Client: The target is a phosphoribosyltransferase family protein from Alphaproteobacteria, possibly just one domain of it.

Its sequence is: ALESLYAIPCKTLHAAPLLADWIRAEVEAPLIIGPDVESEQWVAAVAARVGAPHVVLSKQRLGDREVRIGLPDLAAHRGRRTVLIDDIASSGRTLVAAAEALGLQGFAPPVCVVVHAVFGDDALARLQAVAQQIVSTDSIPHPTNAIWLAPLIAGRRP

The starting minibinder, of 64 residues, is: MRFRRRRIRRRGVPVEITVQLKEDLGLRVVRFLTSRGQAFVVASDASVEYTDADLERIADEIVR

Here is the predicted structure of the unmutated complex.
Amino acid sequence: ALESLYAIPCKTLHAAPLLADWIRAEVEAPLIIGPDVESEQWVAAVAARVGAPHVVLSKQRLGDREVRIGLPDLAAHRGRRTVLIDDIASSGRTLVAAAEALGLQGFAPPVCVVVHAVFGDDALARLQAVAQQIVSTDSIPHPTNAIWLAPLIAGRRP
Amino acid sequence: MRFRRRRIRRRGVPVEITVQLKEDLGLRVVRFLTSRGQAFVVASDASVEYTDADLERIADEIVR
């Protein structure tokens, strides 16, 4: 019943404040990084609430099973802790490529924050190899859960 | 072929290229770092191979 009133878009789109509150509390001097241009509005909303800058990745396909990730100029953000946010990290390929690119530019391993703990076969292991920490909301029970959706849902109760 | 490193020059720009097979993750990661500080990464399935010509072509696109 509550879920039908707050369908998939509600859970995903309204999670931004909760992600932001966690990031603000747990990550010092963050730089919020989104996976692509299509996510930028959502990424910007998270970043605005944190009070932090944001960027999105330059992504290009080089074939059916390849992704190329380029970073914008990050010189102004040197020293910040990077936070990769995404809705779902099904294959992990994009976020691994992003983390590798950040490493080349001298950033420490990122914190990865995903809304839904839907990790395809190898995505979690791939992210664990490149991230300092991986956290998710409790939309799906998972060991990475650290961001609780109850406040979002509880606002509907008498 | 777990790890391969090359230094090349494209349009006058030095580019360091590393190719790493991350077998435990099922990925091949190709890293490009230009002398201008640009960083680009290609992540592919481990089955995808890159010839020297492939790497040069990608580097050209990066430094345009």
């Amino acid at each position: 019943a509550l879920e039908s009133l707050y369908a998939i878009p509600c859970k995903t789109l309204h999670a931004a404040p909760l992600l932001a509150d966690w990031i603000r509390a747990e990550v010092e001097a963050p730089l919020i990084i989104g996976p692509d241009v299509e996510s930028e509005q959502w990424v910007a909303a998270v970043a605005a609430r944190v009070g932090a800058p944001h960027v999105v990745l330059s992504k290009q396909r080089l074939g059916d099973r390849e992704v190329r990730i380029g970073l914008p100029d990050l010189a102004a953000h040197r020293g910040r802790r990077t936070v990769l946010i995404d809705d779902i990290a099904s294959s992990g390929r994009t976020l691994v490529a992003a983390a590798e690119a950040l490493g080349l530019q001298g950033f420490a391993p990122p914190v990865c924050v995903v809304v839904h703990a839907v990790f395809g076969d190898d995505a979690l292991a791939r992210l664990q190899a490149v991230a300092q920490q991986i956290v998710s909301t409790d939309s799906i029970p998972h060991p990475t859960n650290a961001i609780w959706l109850a406040p979002l849902i509880a606002g509907r109760r008498p | 072929m777990r790890f391969r490193r090359r230094r090349i020059r494209r349009r006058g720009v030095p580019v360091e290229i590393t190719v790493q097979l991350k077998e435990d993750l099922g990925l091949r990661v190709v890293r490009f770092l230009t002398s201008r500080g640009q960083a680009f990464v290609v992540a592919s399935d481990a089955s995808v191979e890159y010839t020297d010509a492939d790497l040069e072509r990608i580097a050209d696109e990066i430094v345009r």

Where does it sit?

Consultant: The binder's fourth strand pairs with a target strand around Val67 and Ile69. Beside that strand, target helices present Arg93, Val96, Ala97, Glu100 and Arg126. Every structure and outcome here is a computed prediction, not an experimental measurement. Each candidate is compared with the baseline, the best design so far.

Client: The binder's Phe40, on the fourth strand, rests against the target's Arg68 and Gly70. What about glutamate in place of Phe40?

Consultant: That is predicted to be strongly damaging. No reliable binding arrangement emerges, suggesting that the starting design depends on the ring's packing.

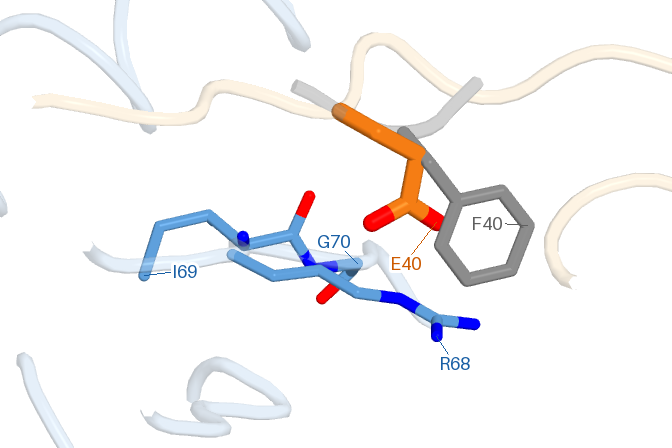
Glutamate in place of Phe40, overlaid on the baseline pose near target Arg68 and Gly70, with the old side chain gray, the new one orange and target residues blue. These views use one predicted model apiece and draw its polar contacts as dashes; the description keeps to bonds found in a majority of the models.

Client: And uncharged glutamine in place of Phe40?

Consultant: It too is predicted to be severely damaging. The binder's placement is again uncertain, so negative charge alone probably doesn't explain the previous result.

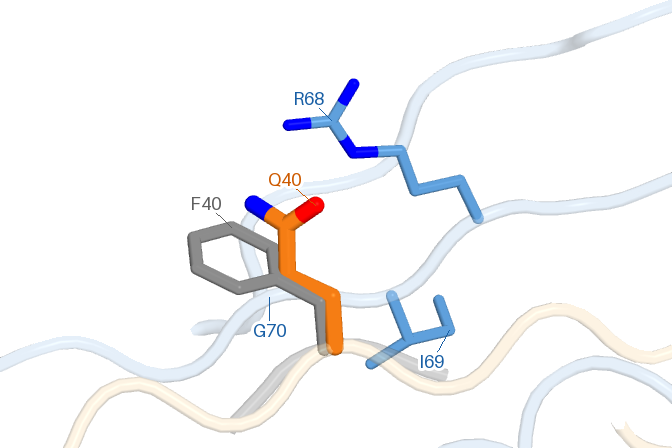
Glutamine in place of Phe40, overlaid on the baseline pose near target Arg68 and Gly70.

Client: Leu27, on the binder's third strand, touches the target's Val96 and Arg126. How does glycine in place of Leu27 fare?

Consultant: The mutation is predicted to be very damaging, leaving no dependable complex. Glycine removes a hydrophobic side chain and may also loosen the strand.

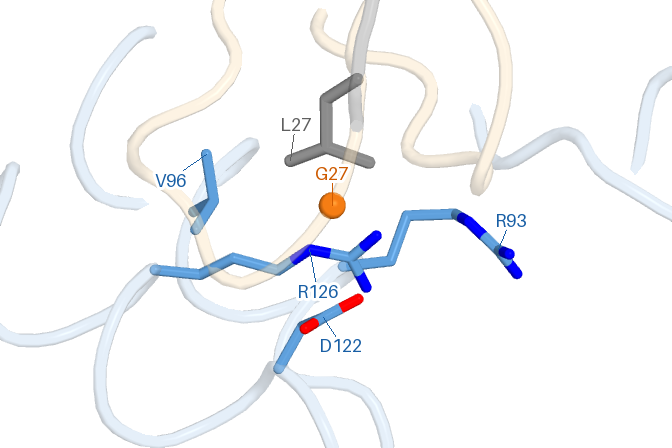
Glycine in place of Leu27, superimposed on the baseline pose by target Val96 and Arg126.

Client: The binder's Val41 pairs its backbone with target Ile69 and nestles against Ala97, Glu100 and Ala101. What of isoleucine in place of Val41?

Consultant: It is predicted to be highly damaging. The docking becomes doubtful, perhaps because the space against the helix cannot take even one more carbon.

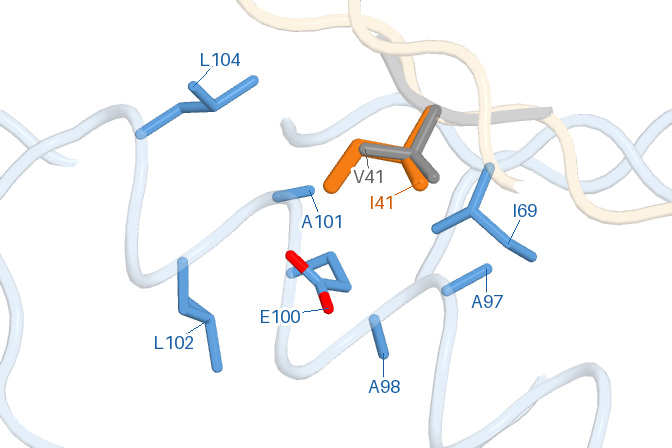
Isoleucine in place of Val41, overlaid on the baseline pose among target Ile69, Ala97 and Ala101.

Client: Lys22, on the binder's second strand, forms a salt bridge with target Glu100. Suppose we have tryptophan in place of Lys22?

Consultant: That candidate is predicted to be strongly damaging, with no trustworthy interface. A bulky, neutral ring presumably cannot reproduce lysine's charge pairing.

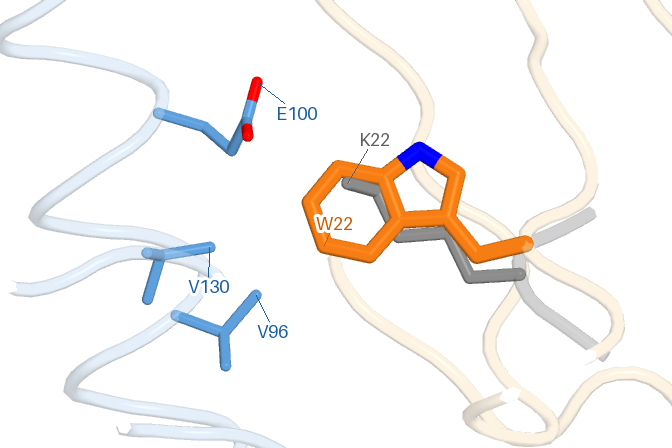
Tryptophan in place of Lys22, with target Val96, Glu100 and Val130.

Client: Back at the binder valine facing target Ala97 and Ala101, what about tyrosine in place of Val41?

Consultant: Tyrosine is predicted to be severely damaging. No clear binding mode remains, and crowding against the helix is the likely cause.

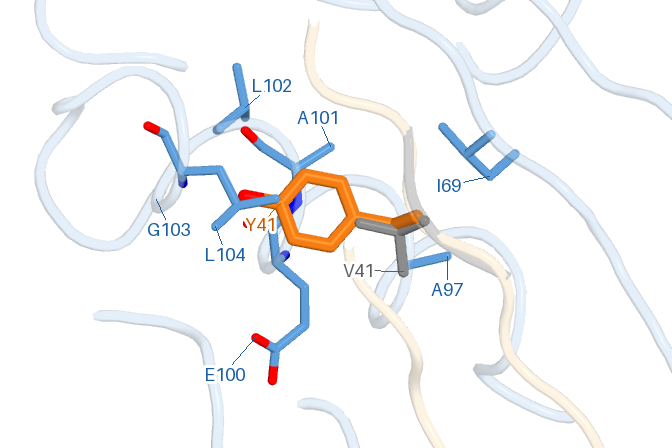
Tyrosine in place of Val41, laid over the baseline pose near target Ile69, Ala97 and Ala101.

Client: The binder's Ala43 makes a backbone hydrogen bond with target Val67 and touches Arg93. What does phenylalanine in place of Ala43 do?

Consultant: It is predicted to be very damaging. The complex is poorly defined, possibly because so large a ring prevents the strands from pairing.

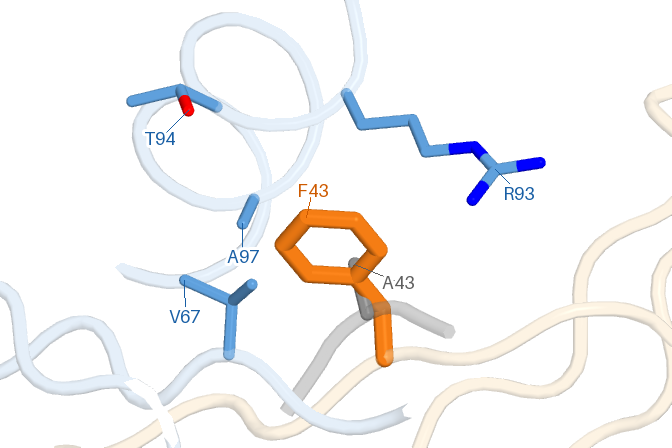
Phenylalanine in place of Ala43, with target Val67, Arg93 and Ala97.

Client: Ala39, early in the binder's fourth strand, lies against target Leu104 and Gln105. How about asparagine in place of Ala39?

Consultant: This mutation is predicted to be highly damaging, and the binder has no convincing position. A larger, polar group may fit badly beside the target's leucine.

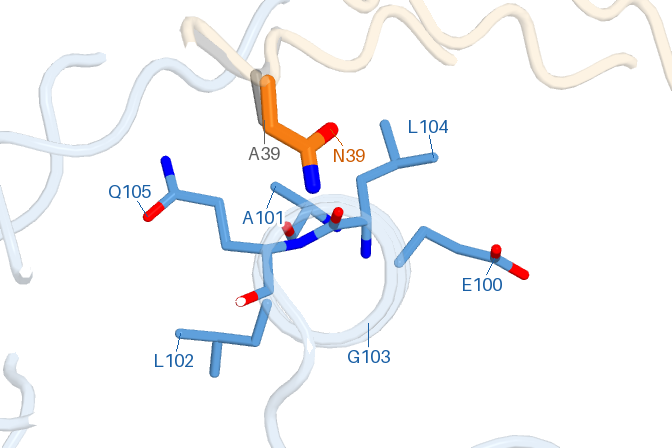
Asparagine in place of Ala39, overlaid on the baseline pose by target Leu104 and Gln105.

Client: What about arginine in place of Lys22, the binder's partner for target Glu100?

Consultant: Arginine is predicted to be strongly damaging. The docking is unreliable although the charge remains, so lysine's size or geometry seems to matter too.

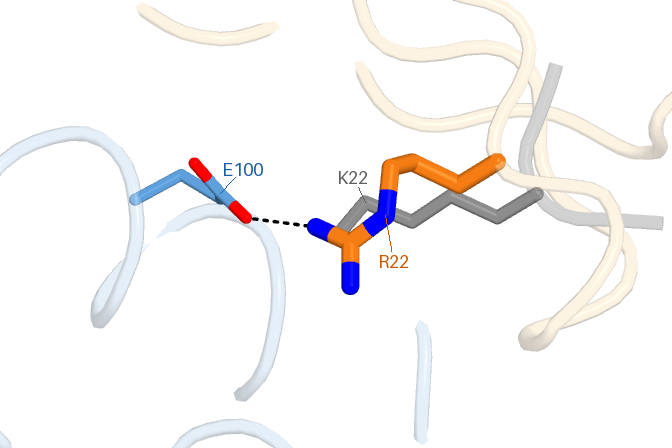
Arginine in place of Lys22, with target Glu100.

Client: And leucine in place of Lys22, at that same salt bridge?

Consultant: Leucine is likewise predicted to be severely damaging, without a credible complex. Its shorter, nonpolar side chain probably leaves target Glu100 short of a partner.

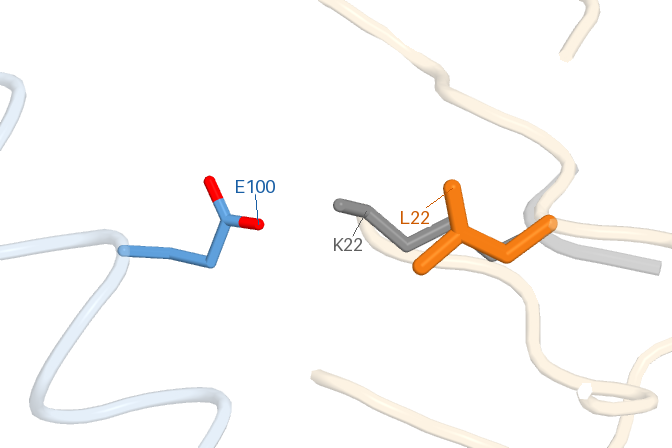
Leucine in place of Lys22, superimposed on the baseline pose near target Glu100.

Client: What happens with phenylalanine in place of Val41, where the binder meets target Ala97, Glu100 and Ala101?

Consultant: It is predicted to be very damaging, and no clear fit emerges. Isoleucine, tyrosine and phenylalanine are all bigger than valine, which points to a size limit.

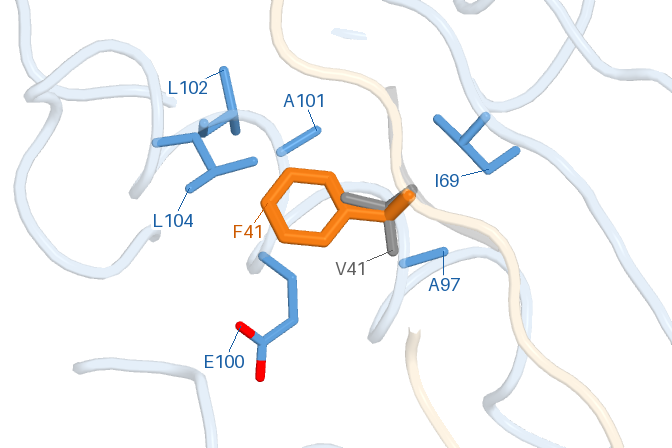
Phenylalanine in place of Val41, overlaid on the baseline pose among target Ala97, Glu100 and Ala101.

Client: How about valine in place of Ala43, the binder residue beside target Val67 and Arg93?

Consultant: That is predicted to be strongly advantageous, and it becomes the baseline. Val43 keeps both contacts and also reaches target Val96 and Ala97, while the binder's Leu25 shifts from target Ala129 to Ala125. Valine suits strands and probably fills space that alanine leaves empty, without phenylalanine's bulk.

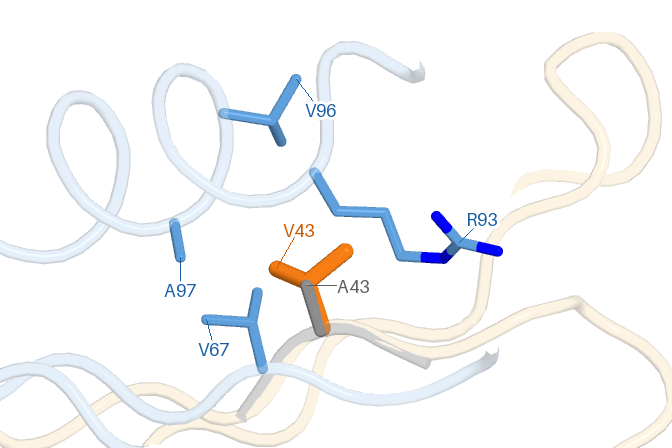
Valine in place of Ala43, with target Val67, Arg93, Val96 and Ala97.

Client: Asp45, late in the binder's fourth strand, pairs its backbone with target Arg65 and forms salt bridges with Arg65 and Arg93. What of glutamine in place of Asp45?

Consultant: The candidate is predicted to be highly damaging. Its placement is uncertain, plausibly because a neutral amide cannot offset the arginines' charge.

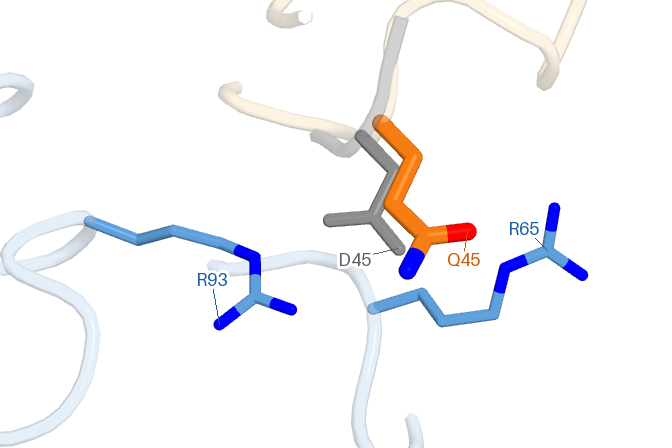
Glutamine in place of Asp45, laid over the baseline pose by target Arg65 and Arg93.

Client: In this baseline, the binder's Phe40 touches target Arg68, Ile69 and Gly70. What about tyrosine in place of Phe40?

Consultant: It is predicted to be strongly damaging. Tyrosine touches the same residues, and the binder's Leu25 regains target Ala129, so the contacts don't explain the loss.

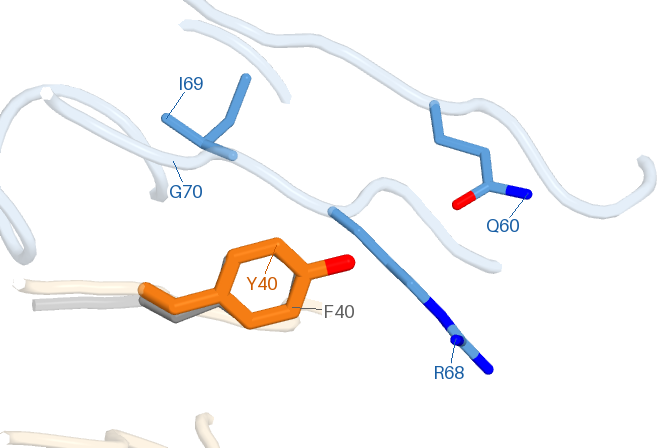
Tyrosine in place of Phe40, with target Gln60, Arg68, Ile69 and Gly70.

Client: And alanine in place of Lys22, which still pairs with target Glu100?

Consultant: Alanine is predicted to be severely damaging, with no dependable arrangement. Since small and large replacements fare alike, lysine's particular reach and charge appear important.

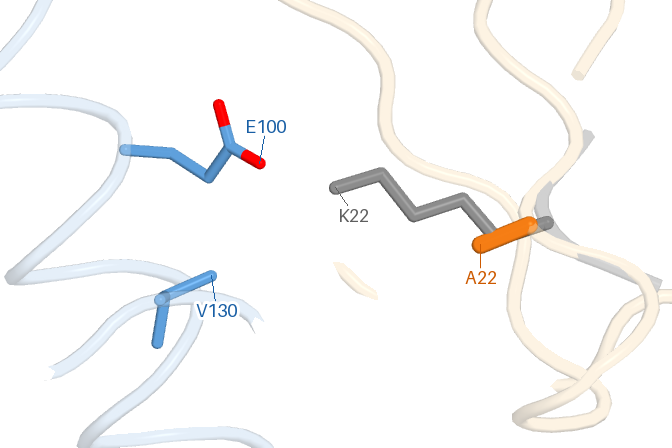
Alanine in place of Lys22, overlaid on the baseline pose near target Glu100 and Val130.

Client: On the current baseline, what about glutamate in place of Phe40, the binder's ring lying along target Arg68 to Gly70?

Consultant: Here it is predicted to be advantageous, and it joins Val43 in the baseline. Glu40 forms a salt bridge with target Arg68 and still touches Gly70, though the binder's Val48 loses contact with target Arg65. The same mutation is very damaging in the starting design, which differs only at position 43. Perhaps Val43 anchors the strand well enough to trade ring packing for a charge pair.

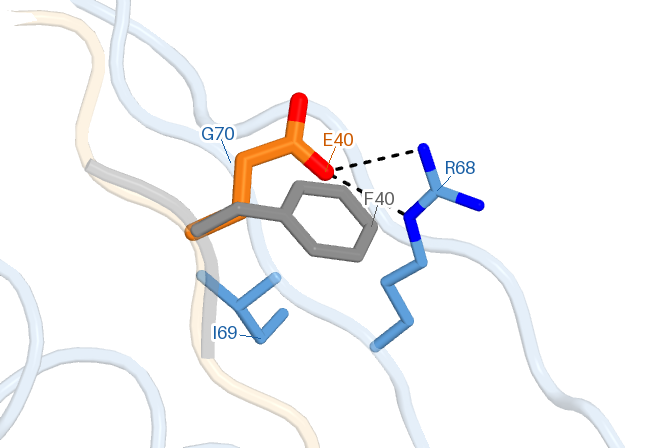
Glutamate in place of Phe40, with target Arg68, Ile69 and Gly70.

Client: What does lysine in place of Asp45 do, where the binder bridges target Arg65 and Arg93?

Consultant: It is predicted to be highly damaging, leaving no reliable interface. Like glutamine, lysine removes the negative charge, and it probably repels both arginines as well.

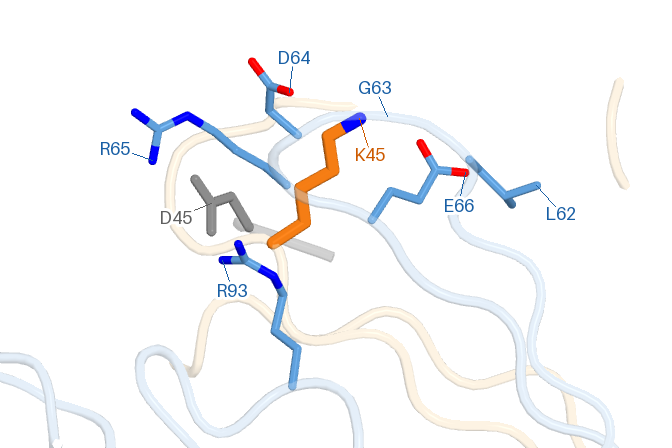
Lysine in place of Asp45, superimposed on the baseline pose near target Arg65, Glu66 and Arg93.

Client: Glu61, on the binder's helix, forms a salt bridge with target Arg68. How about aspartate in place of Glu61?

Consultant: That is predicted to be tolerated, with essentially no change, so the baseline keeps Glu61. Aspartate retains the bridge and rests against target Arg68, while the binder's Tyr50 loses its packing with target Glu66. Either acid apparently serves.

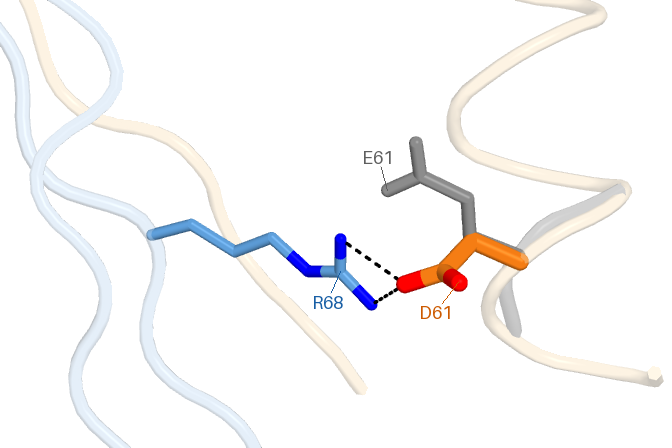
Aspartate in place of Glu61, with target Arg68.

Client: Which design comes out best overall?

Consultant: The one with valine in place of Ala43 and glutamate in place of Phe40. It is predicted to be far better than the start, with a confidently modelled interface.

Its sequence is: MRFRRRRIRRRGVPVEITVQLKEDLGLRVVRFLTSRGQAEVVVSDASVEYTDADLERIADEIVR

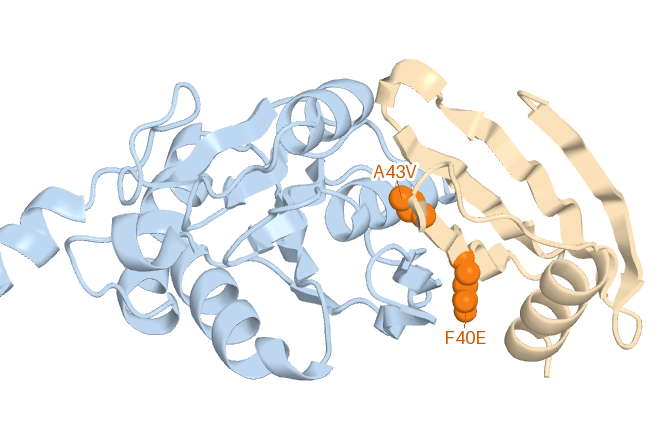
The whole final complex, with the target pale blue, the binder pale orange, and the binder's Val43 and Glu40 as orange spheres.

Client: So what does this target want from a binder?

Consultant: The predictions favor a strand whose backbone pairs with target Arg65, Val67, Ile69 and Leu71. On the side facing the target's helix, they favor compact nonpolar residues: the binder's Ala39, Val41 and Val43, with Leu27 packing alongside.

They also favor complementary charges around that core. The binder's Lys22 and Arg31 meet target Glu100, its Asp45 meets target Arg65 and Arg93, and its acids at 40 and 61 meet target Arg68. Glu40 is favored only with Val43 present, so a mutation's value can depend on the rest of the strand.

In the binder, the predictions argue against enlarging Val41, and against phenylalanine at 43, asparagine at 39, glycine at 27, or tyrosine at 40. Glutamine at 40 is disfavored too, at least alongside Ala43. They favor keeping the negative charge of Asp45 and keeping lysine itself at 22, where even arginine is no substitute.